Side-chain swaps in a nanobody against a glutaredoxin family protein

The target is a glutaredoxin family protein from a Poribacteria bacterium.

Target sequence: MVQQEVIIYTKRGDISSELLKKRFNREGVKYKEFDVSTDAEARKEMLELSGGQDIVPVVVMGERVLVGLESGR

Starting nanobody, numbered sequentially along the chain: QVQLQESGGGLVQPGGSLRLSCAASGSISGFDDLGWYRQAPGKQRELVAAIESDGTRHYADSVKGRFTISRDNAKNTVYLQMNSLKPEDTAVYYCTAFKGIFFDTYWGQGTQVTVSS

Modelled complex:
């Protein structure tokens, strides 16, 4: 079980954001969500984390930041 | 290790249709999600359609009502039916598959779709 708070930055209507949330809910991952389409401060934070790219979802897990769903190697 | 190979791209007139296919070298039933990205020159990749293992389908607003994603697990193939095509749909289309909580991603090599008047 994940014991550390996970923060996600999402956009309403975005497929990748919806897939991420369903996956996290199914696996029991607890997270705090910020909707960047309605929260200007969250959008600013998201852009800083992503290096200025308008890409969602952005996931913060402790020291790790994941931008988008593309995490494969 | 699954390999994905797209086919079905080409040149089509506005208002036309294309059906993209994505053949997998192994079973697609083991992936959590399957999808199609597209990337136009100078733009970021955009996920335009996805289908979950439970059959739930998702579409970007820009393609809703025009594109349909489907899968045939027996043939290990994912499809994208594209109708009412517009010049804005011109892009390289990539088949993708996702697995795991961190979305390990598998990519095809891409197929060009060009919608030109």
């Amino acid at each position: 079980m994940v014991q550390q708070e996970v923060i996600i930055y999402t956009k309403r209507g975005d497929i990748s954001s919806e897939l991420l949330k369903k996956r996290f809910n199914r696996e029991g991952v607890k997270y705090k969500e910020f909707d960047v389409s309605t929260d200007a401060e969250a959008r600013k934070e998201m852009l800083e984390l992503s290096g200025g790219q308008d890409i969602v979802p952005v996931v913060v897990m402790g020291e790790r930041v994941l931008v988008g769903l593309e995490s494969g190697r | 290790q699954v390999q994905l190979q797209e086919s079905g791209g080409g040149l089509v007139q506005p208002g036309g249709s294309l059906r993209l296919s994505c053949a997998a070298s192994g079973s697609i039933s083991g992936f959590d999600d399957l999808g199609w990205y597209r990337q136009a020159p100078g733009k970021q990749r955009e996920l335009v359609a996805a289908i979950e293992s439970d059959g739930t389908r998702h579409y970007a607003d820009s393609v809703k009502g025009r594109f349909t994603i489907s899968r045939d697990n027996a043939k290990n193939t994912v499809y994208l039916q594209m109708n009412s095509l517009k010049p804005e749909d011109t892009a390289v289309y990539y088949c993708t598959a996702f697995k795991g909580i961190f979305f390990d991603t598998y990519w095809g090599q891409g197929t060009q779709v060009t919608v030109s008047s």

Every structure here is a computed model, and every effect on binding is predicted from those models rather than measured.

1. Would F98H+I101V+T105S be a step backward for this binder? No, the prediction is more like standing still, and the starting design remains the parent sequence. All three swaps lie in CDR3. Histidine 98 rests against target L69, as the phenylalanine does. The shorter valine at 101 keeps target F24 but lets go of E27 and V29, and serine 105 gives up the threonine's hydrogen bond to the backbone of target L69. These lost contacts seem to cost little in this setting.

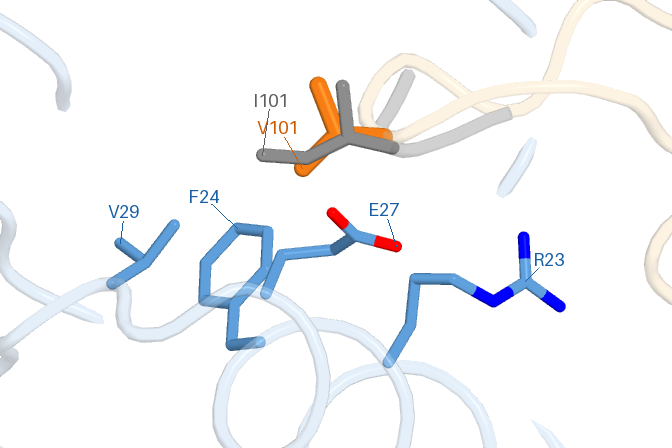
Binder I101V beside target R23, F24, E27 and V29, with the old side chain in gray, the new one in orange and the target's residues in blue. Here and below, any dashes link polar atoms that lie close in one sampled model; the text counts only contacts that most of the models share.

2. Can you tell me if D54E+F103L+D104T compromises binding? Yes, predicted binding is compromised, and the mutant is set aside. In the parent sequence, D54 in CDR2 forms a salt bridge with target K22, while F103 in CDR3 lies against target L19, L20, R23 and L69. Binder D104 only grazes the surface. The mutant cannot be placed reliably, so its contacts are unknown. Leucine may fill the aromatic ring's largely hydrophobic site poorly, but any of the swaps could contribute.

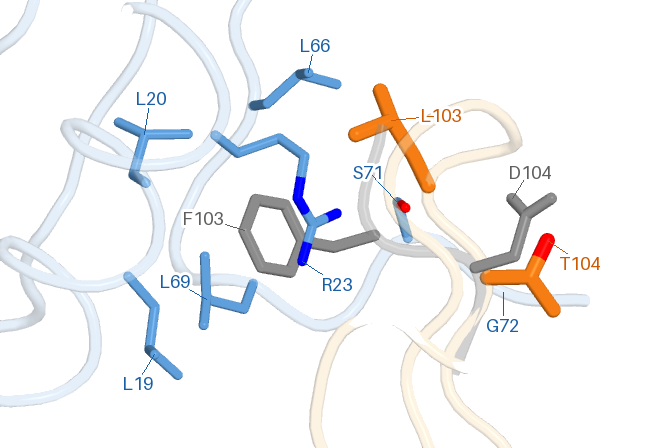
Binder F103L and D104T, overlaid on the parent's pose, with target L19, L20, R23, L69 and S71.

3. Is complex formation with the target favoured or disfavoured by G100R? Strongly disfavoured, in the model, so the parent sequence stays. The CDR3 glycine makes a hydrogen bond through its backbone to target R23, whereas the arginine mutant finds no dependable binding position. With the loop sitting as it does here, a long, positive side chain probably has trouble fitting so close to a target arginine.

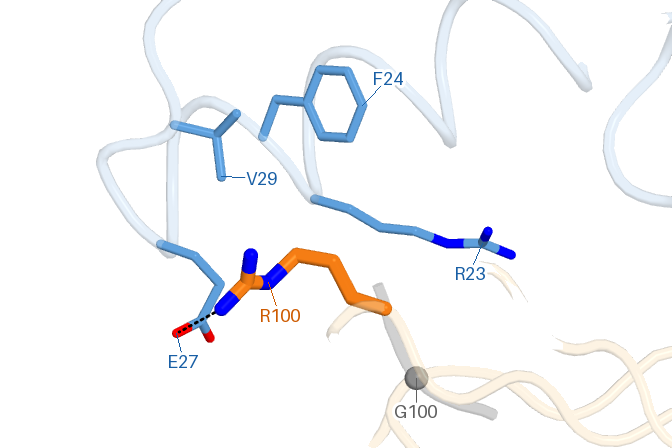
Binder G100R with target R23, F24, E27 and V29.

4. If the E52N+K99R+F103L mutant were made, would it lose grip on the target? Yes, its grip is expected to loosen greatly, and it is dropped. In the parent sequence, E52 in CDR2 touches target L19 and pairs its charge with target K22, which neutral asparagine cannot do. The mutant also lacks the ring at 103 and alters K99, which merely brushes target R23. Its placement is uncertain, so losing both a charge pair and aromatic packing is only a plausible explanation.

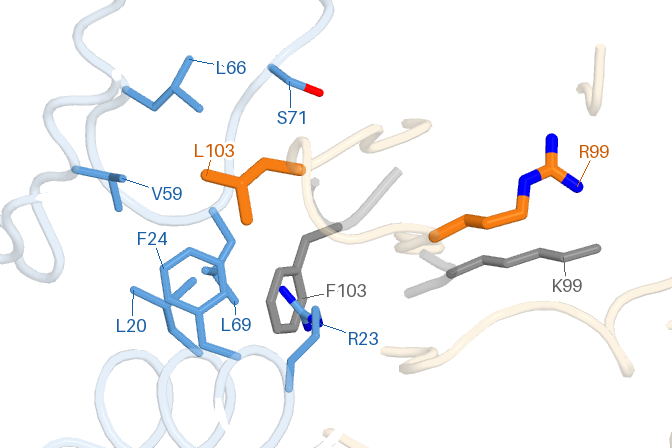
Binder F103L and K99R near target L20, R23, F24 and L69.

5. Could you tell me whether E52Q+F98L+F103L+D104Q loses or gains affinity relative to the parent sequence? It loses a great deal of predicted affinity and is not kept. Glutamine is about the size of binder E52 but lacks the charge that pairs with target K22. The leucines replace two CDR3 rings that both lean on target L69, and D104Q removes another acid. No trustworthy arrangement of the complex emerges, and the blame cannot be divided among the swaps.

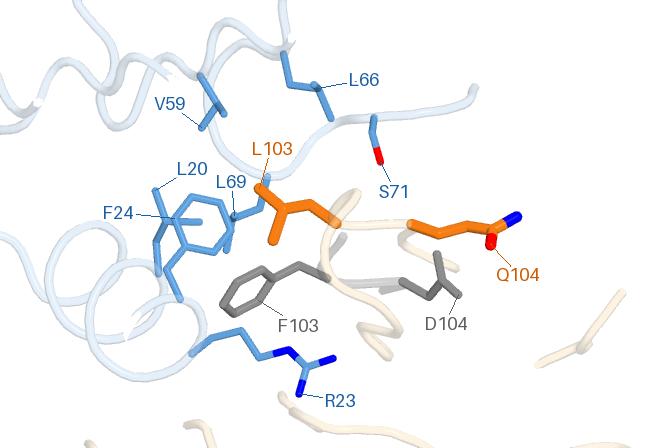
Binder F103L and D104Q near target L20, R23, L69 and S71.

6. Would T105S alone be a step backward? No, it is predicted to hold level, so the parent sequence keeps its threonine. Serine retains the hydroxyl, which now bonds to target S71 in place of the L69 backbone. Elsewhere, binder E52 and D54 gain salt bridges to target R26, while binder D32 comes close to the similarly charged target E27. The threonine's methyl group appears dispensable.

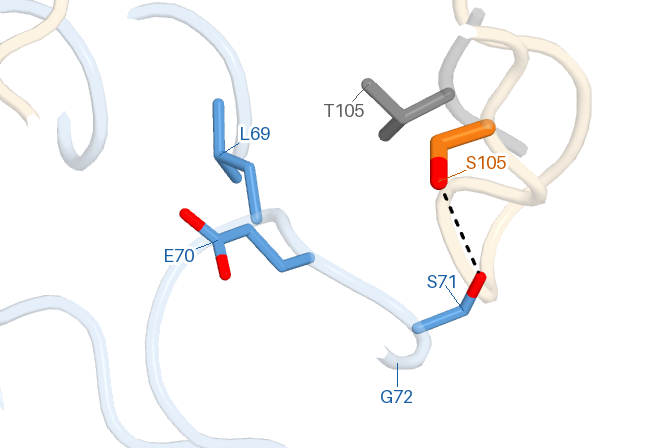
Binder T105S beside target L69, E70, S71 and G72.

7. Does T105L compromise binding? Yes, modelled binding suffers, and the swap is discarded. Leucine makes contact with target E70, but it has no hydroxyl to replace the threonine's hydrogen bond to the L69 backbone. Taken with the serine result, this suggests that a small polar side chain suits this target loop better than a larger, greasy one.

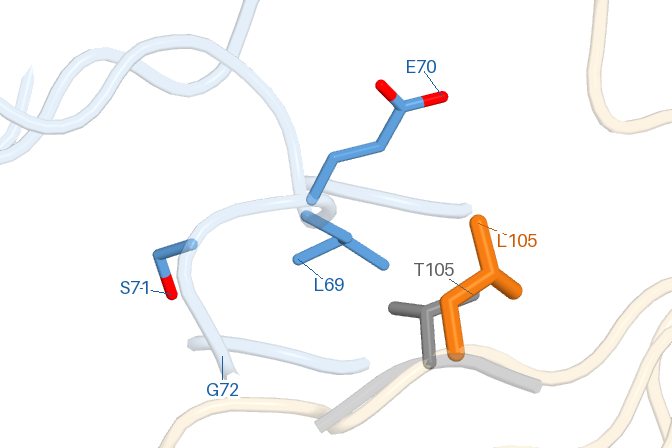
Binder T105L beside target L69, E70, S71 and G72.

8. Is complex formation favoured or disfavoured by D32N+D33N+E52G? Heavily disfavoured, by prediction, and the parent sequence stands. In the parent's CDR1, D32 forms salt bridges with target R23 and R26, and D33 forms one with R23. Binder E52 pairs with target K22. The mutant neutralises all three acids and has no well-defined position on the target. The basic face of this target helix seems to need negative partners, though we cannot tell from this which acid matters.

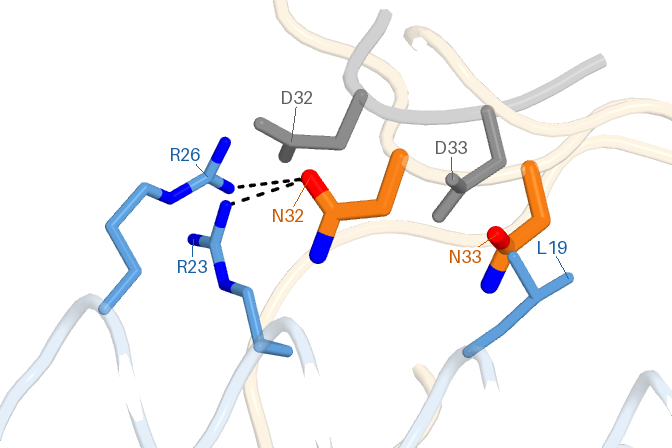
Binder D32N and D33N with target L19, R23 and R26.

9. If R57T+F98H+F102W+T105S were made, would it lose grip on the target? No, its grip is predicted to tighten, and it becomes the parent sequence. In CDR3, the larger tryptophan at 102 keeps target M61 and also reaches R64. Histidine 98 stays against target L69 and adds a hydrogen bond to its backbone, which a phenylalanine ring cannot offer. Serine 105 preserves the threonine's bond to that same residue, and position 57 in CDR2 has no lasting contact before or after.

Meanwhile, binder D32 loses its salt bridge to target R23 and nears target E27. The broader ring and the added hydrogen bond are reasonable sources of the gain, but neither is tested alone.

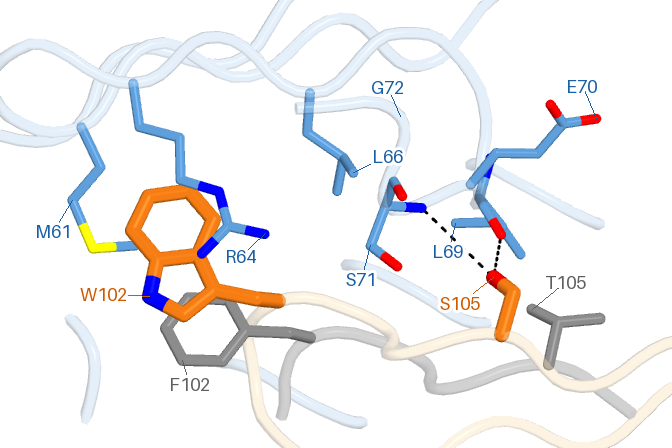
Binder F102W and T105S with target M61, R64, L69 and E70.

10. Can you tell me if D33N+E52I+S105G compromises binding? Yes, computed binding is badly compromised, and these swaps go no further. They remove the charges that pair binder D33 with target R23 and binder E52 with target K22, along with the hydroxyl that bonds to the target's L69 backbone. The model cannot settle on a placement. Binder D32 is still present, so that acid is apparently not enough to make up for these losses.

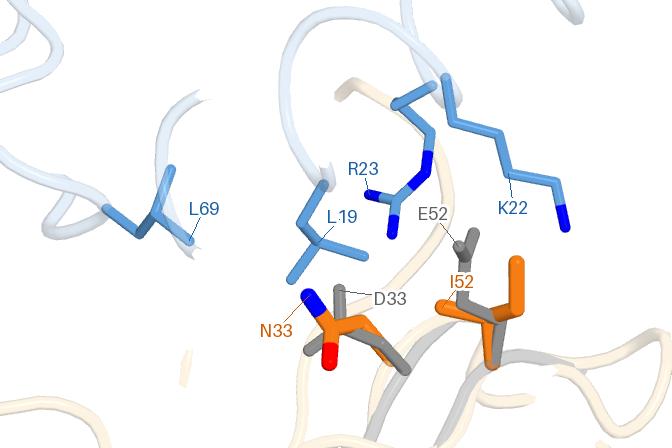
Binder E52I and D33N, overlaid on the parent's pose, with target L19, K22, R23 and L69.

11. Does D32A lose or gain affinity relative to the parent sequence? It gains predicted affinity and is carried forward. The aspartate has a salt bridge to target R26 but also sits near the negative target E27. Alanine simply rests against R26, and relief of that repulsion may be what helps.

The effects also spread. Binder H98 now touches and hydrogen-bonds to target R23, and framework Y37 meets target E70. Binder D54 and T56 lose their links to target K22, and binder L47 leaves target S16. A salt bridge, then, need not be worth keeping when a like charge lies next door.

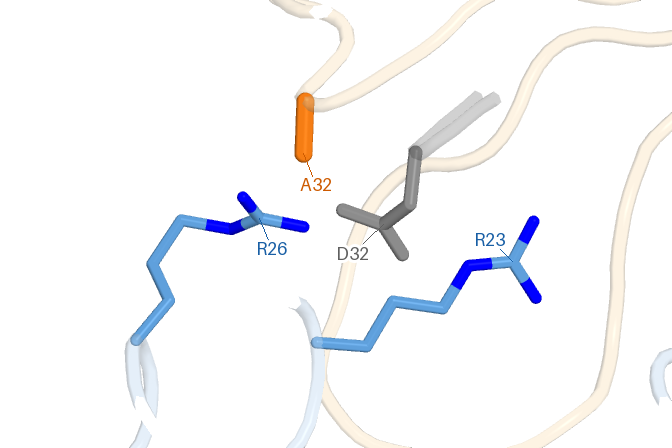
Binder D32A with target R23 and R26.

12. Would G100R+I101V+D104P be a step backward? No, it is a predicted step forward, and this mutant is the new parent sequence. Where isoleucine 101 contacts only target E27, valine nestles against R23, F24 and E27 and makes a hydrogen bond from its own backbone to E27. Arginine 100 only skims target E27, as the glycine does, and position 104 has no steady partner either way.

G100R is very costly alone in the starting design, but in this parent the glycine no longer bonds to target R23, which may leave room for it. Proline might also stiffen CDR3 in a useful shape. The gain belongs to the combination.

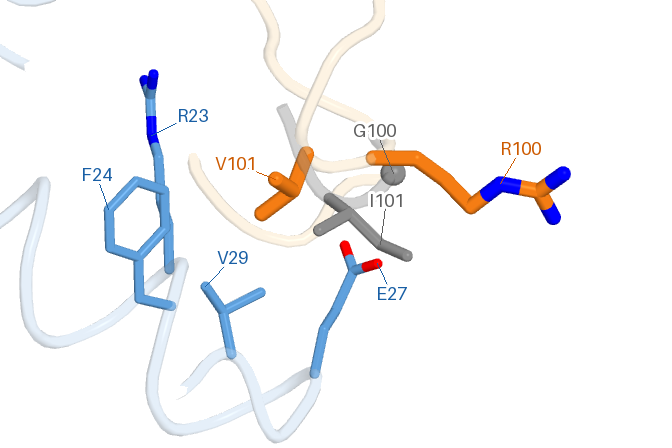
Binder I101V and G100R with target R23, F24, E27 and V29.

13. Does S53N+Y59F+R100Y+W102Y compromise binding? Yes, predicted binding weakens, and the parent sequence is retained. Binder positions 53 and 59 in CDR2 and 100 in CDR3 hardly touch the target to begin with. The clearest change is at 102, where tryptophan covers target F24, V29 and M61 and tyrosine reaches only M61. Binder Y37 also loses a hydrogen bond to target E70. Poorer coverage of the hydrophobic patch is a likely cause, though it is not isolated.

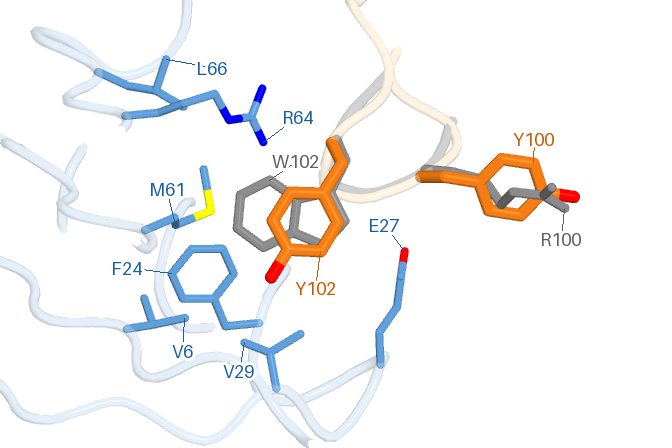
Binder W102Y and R100Y with target F24, E27, V29 and M61.

14. Is complex formation favoured or disfavoured by S53Q? Neither; modelled formation is essentially unaffected, and serine stays. Binder S53 makes only glancing contact with target R26, and the longer glutamine finds no regular partner. This position at the rim seems to have little to lose.

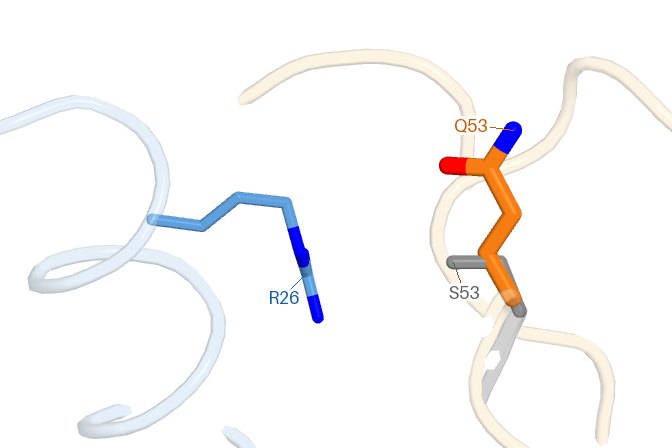
Binder S53Q with target R26.

15. If the S105G mutant were made, would it lose grip on the target? Yes, its grip is expected to loosen, so the swap is not adopted. In the current parent sequence, serine 105 hydrogen-bonds to target E70, which glycine scarcely reaches. The missing hydroxyl may account for the loss, and the extra backbone freedom of glycine could add to it. With both leucine and glycine faring poorly, a small hydroxyl-bearing residue looks the best fit here.

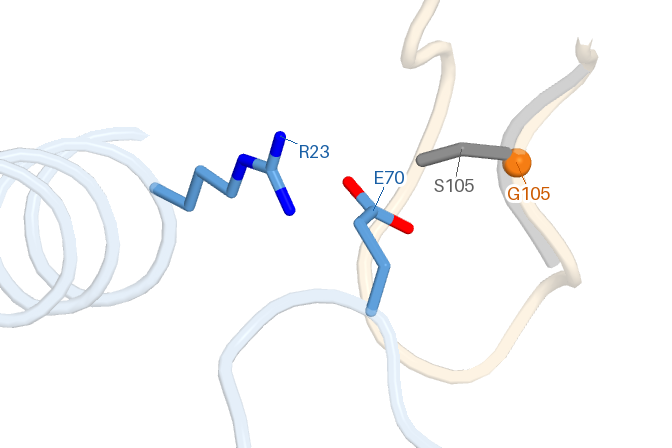
Binder S105G with target R23 and E70.

16. Could you tell me whether D33E+R100K+V101P loses or gains affinity against the parent sequence? Its predicted affinity falls sharply, and it is left behind. With no reliable model of the mutant complex, we can reason only from the parent. Glutamate keeps the charge at 33, but its extra length may upset the pairing with target R23. Proline removes the backbone NH and restricts the loop just where binder V101 bonds to target E27. Lysine at the lightly engaged position 100 looks milder, but these effects cannot be separated.

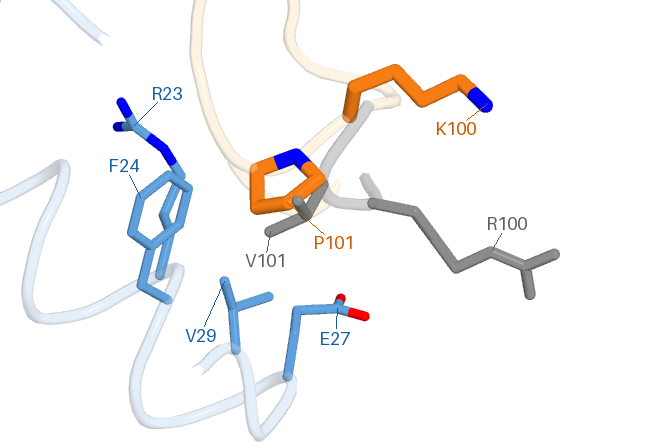
Binder V101P and R100K with target R23, F24, E27 and V29.

17. Would T56E+K99H+R100A be a step backward? Yes, predicted binding worsens greatly, and the parent sequence is unchanged. Glutamate 56 in CDR2 turns a faint contact with target K22 into a salt bridge, while positions 99 and 100 lose their slight touch on target E27. Binder Y37 leaves target E70 for S16 and L69, and binder A32 moves from target R26 to R23. Removing two positive residues near E27 may unsettle the fit, although their direct contacts hardly explain so large a loss.

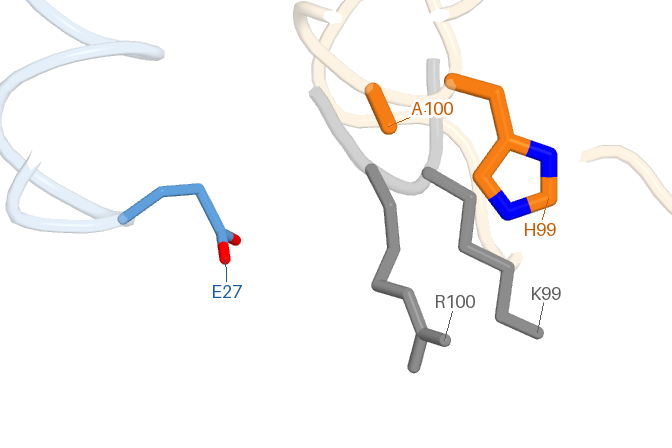
Binder R100A and K99H with target E27.

18. Can you tell me if D33I+E52R+S53Q compromises binding? Yes, severely, according to the prediction, and the mutant is rejected. Isoleucine cannot replace the salt bridge from binder D33 to target R23. Arginine puts a positive charge where binder E52 pairs with target K22 and R26, inviting repulsion, and no convincing binding position is found. Since S53Q alone makes little difference, suspicion falls on the replacement of the two acids.

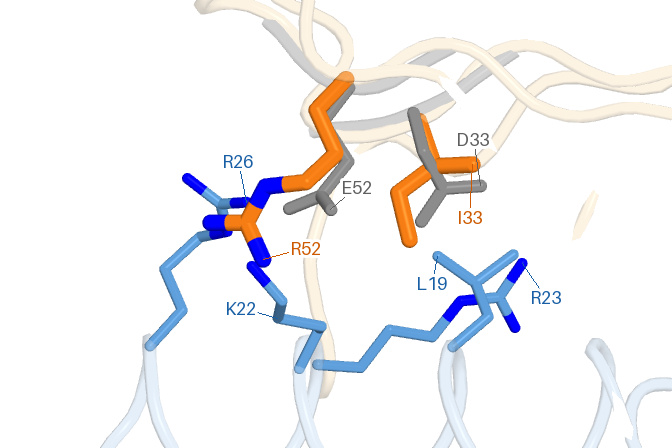
Binder E52R and D33I, overlaid on the parent's pose, with target L19, K22, R23 and R26.

19. Is complex formation favoured or disfavoured by V101A? Strongly disfavoured in the model, so valine stays. Alanine still touches target R23, F24 and E27 and keeps the backbone hydrogen bond, so the local contacts do not explain the loss. The binder as a whole shifts, however: its Y37 abandons target E70 for S16, its A32 trades target R26 for R23, and its W102 reaches target V6. Valine's branched bulk may act as a spacer that keeps the wider interface aligned.

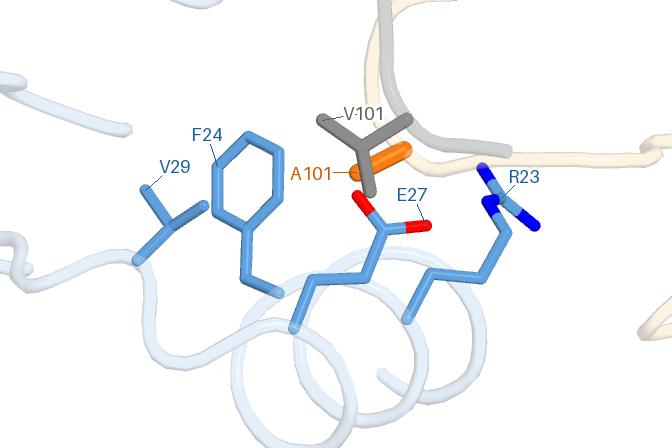
Binder V101A with target R23, F24, E27 and V29.

The best design overall is mutant 12, which is predicted to bind far better than the starting nanobody and has a confidently modelled interface. It carries D32A+R57T+F98H+G100R+I101V+F102W+D104P+T105S.

Final sequence: QVQLQESGGGLVQPGGSLRLSCAASGSISGFADLGWYRQAPGKQRELVAAIESDGTTHYADSVKGRFTISRDNAKNTVYLQMNSLKPEDTAVYYCTAHKRVWFPSYWGQGTQVTVSS

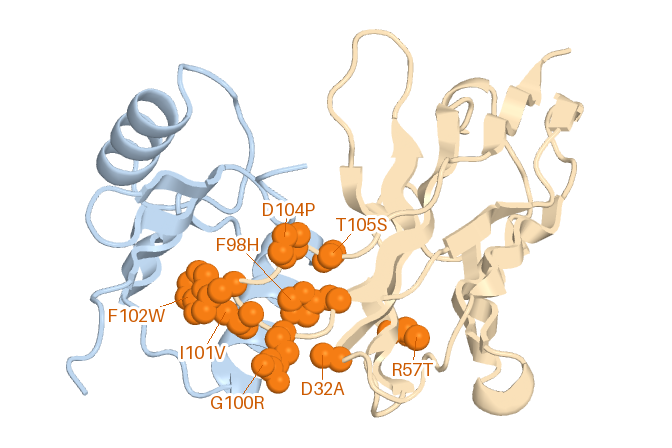
The whole final complex, with the target in pale blue, the binder in pale orange and the side chains that differ from the start as orange spheres.

So what does this target want from a binder? The predictions favour acids at binder 33 and 52, facing K22, R23 and R26 on the target helix. Every mutant that alters either one fares much worse, although always in company with other swaps. At binder 32, near target E27, they prefer a small neutral alanine to another acid.

In CDR3, they favour a branched hydrophobic residue at 101 against target R23, F24 and E27, a broad aromatic ring at 102 over target F24, V29 and M61, and a small hydroxyl at 105 beside target L69 and E70. Histidine at 98 offers both packing and a hydrogen bond to target R23. Binder F103 seems worth keeping, though it is changed only in combinations and is not among the final design's main contacts. Around these, binder Y37, R45 and W107 meet the target's E70 and R73 region, binder L47 and H58 rest on target I15, and binder Q44 lies against target I55.

The predictions argue against neutralising or reversing the acids at 33 and 52, shrinking 101 to alanine, and placing leucine or glycine at 105. More tentatively, they discourage proline at 101, tyrosine at 102 and removing both positive charges at 99 and 100. They also favour judging each swap in its setting, since arginine at 100 is harmful in one parent and part of an improvement in another.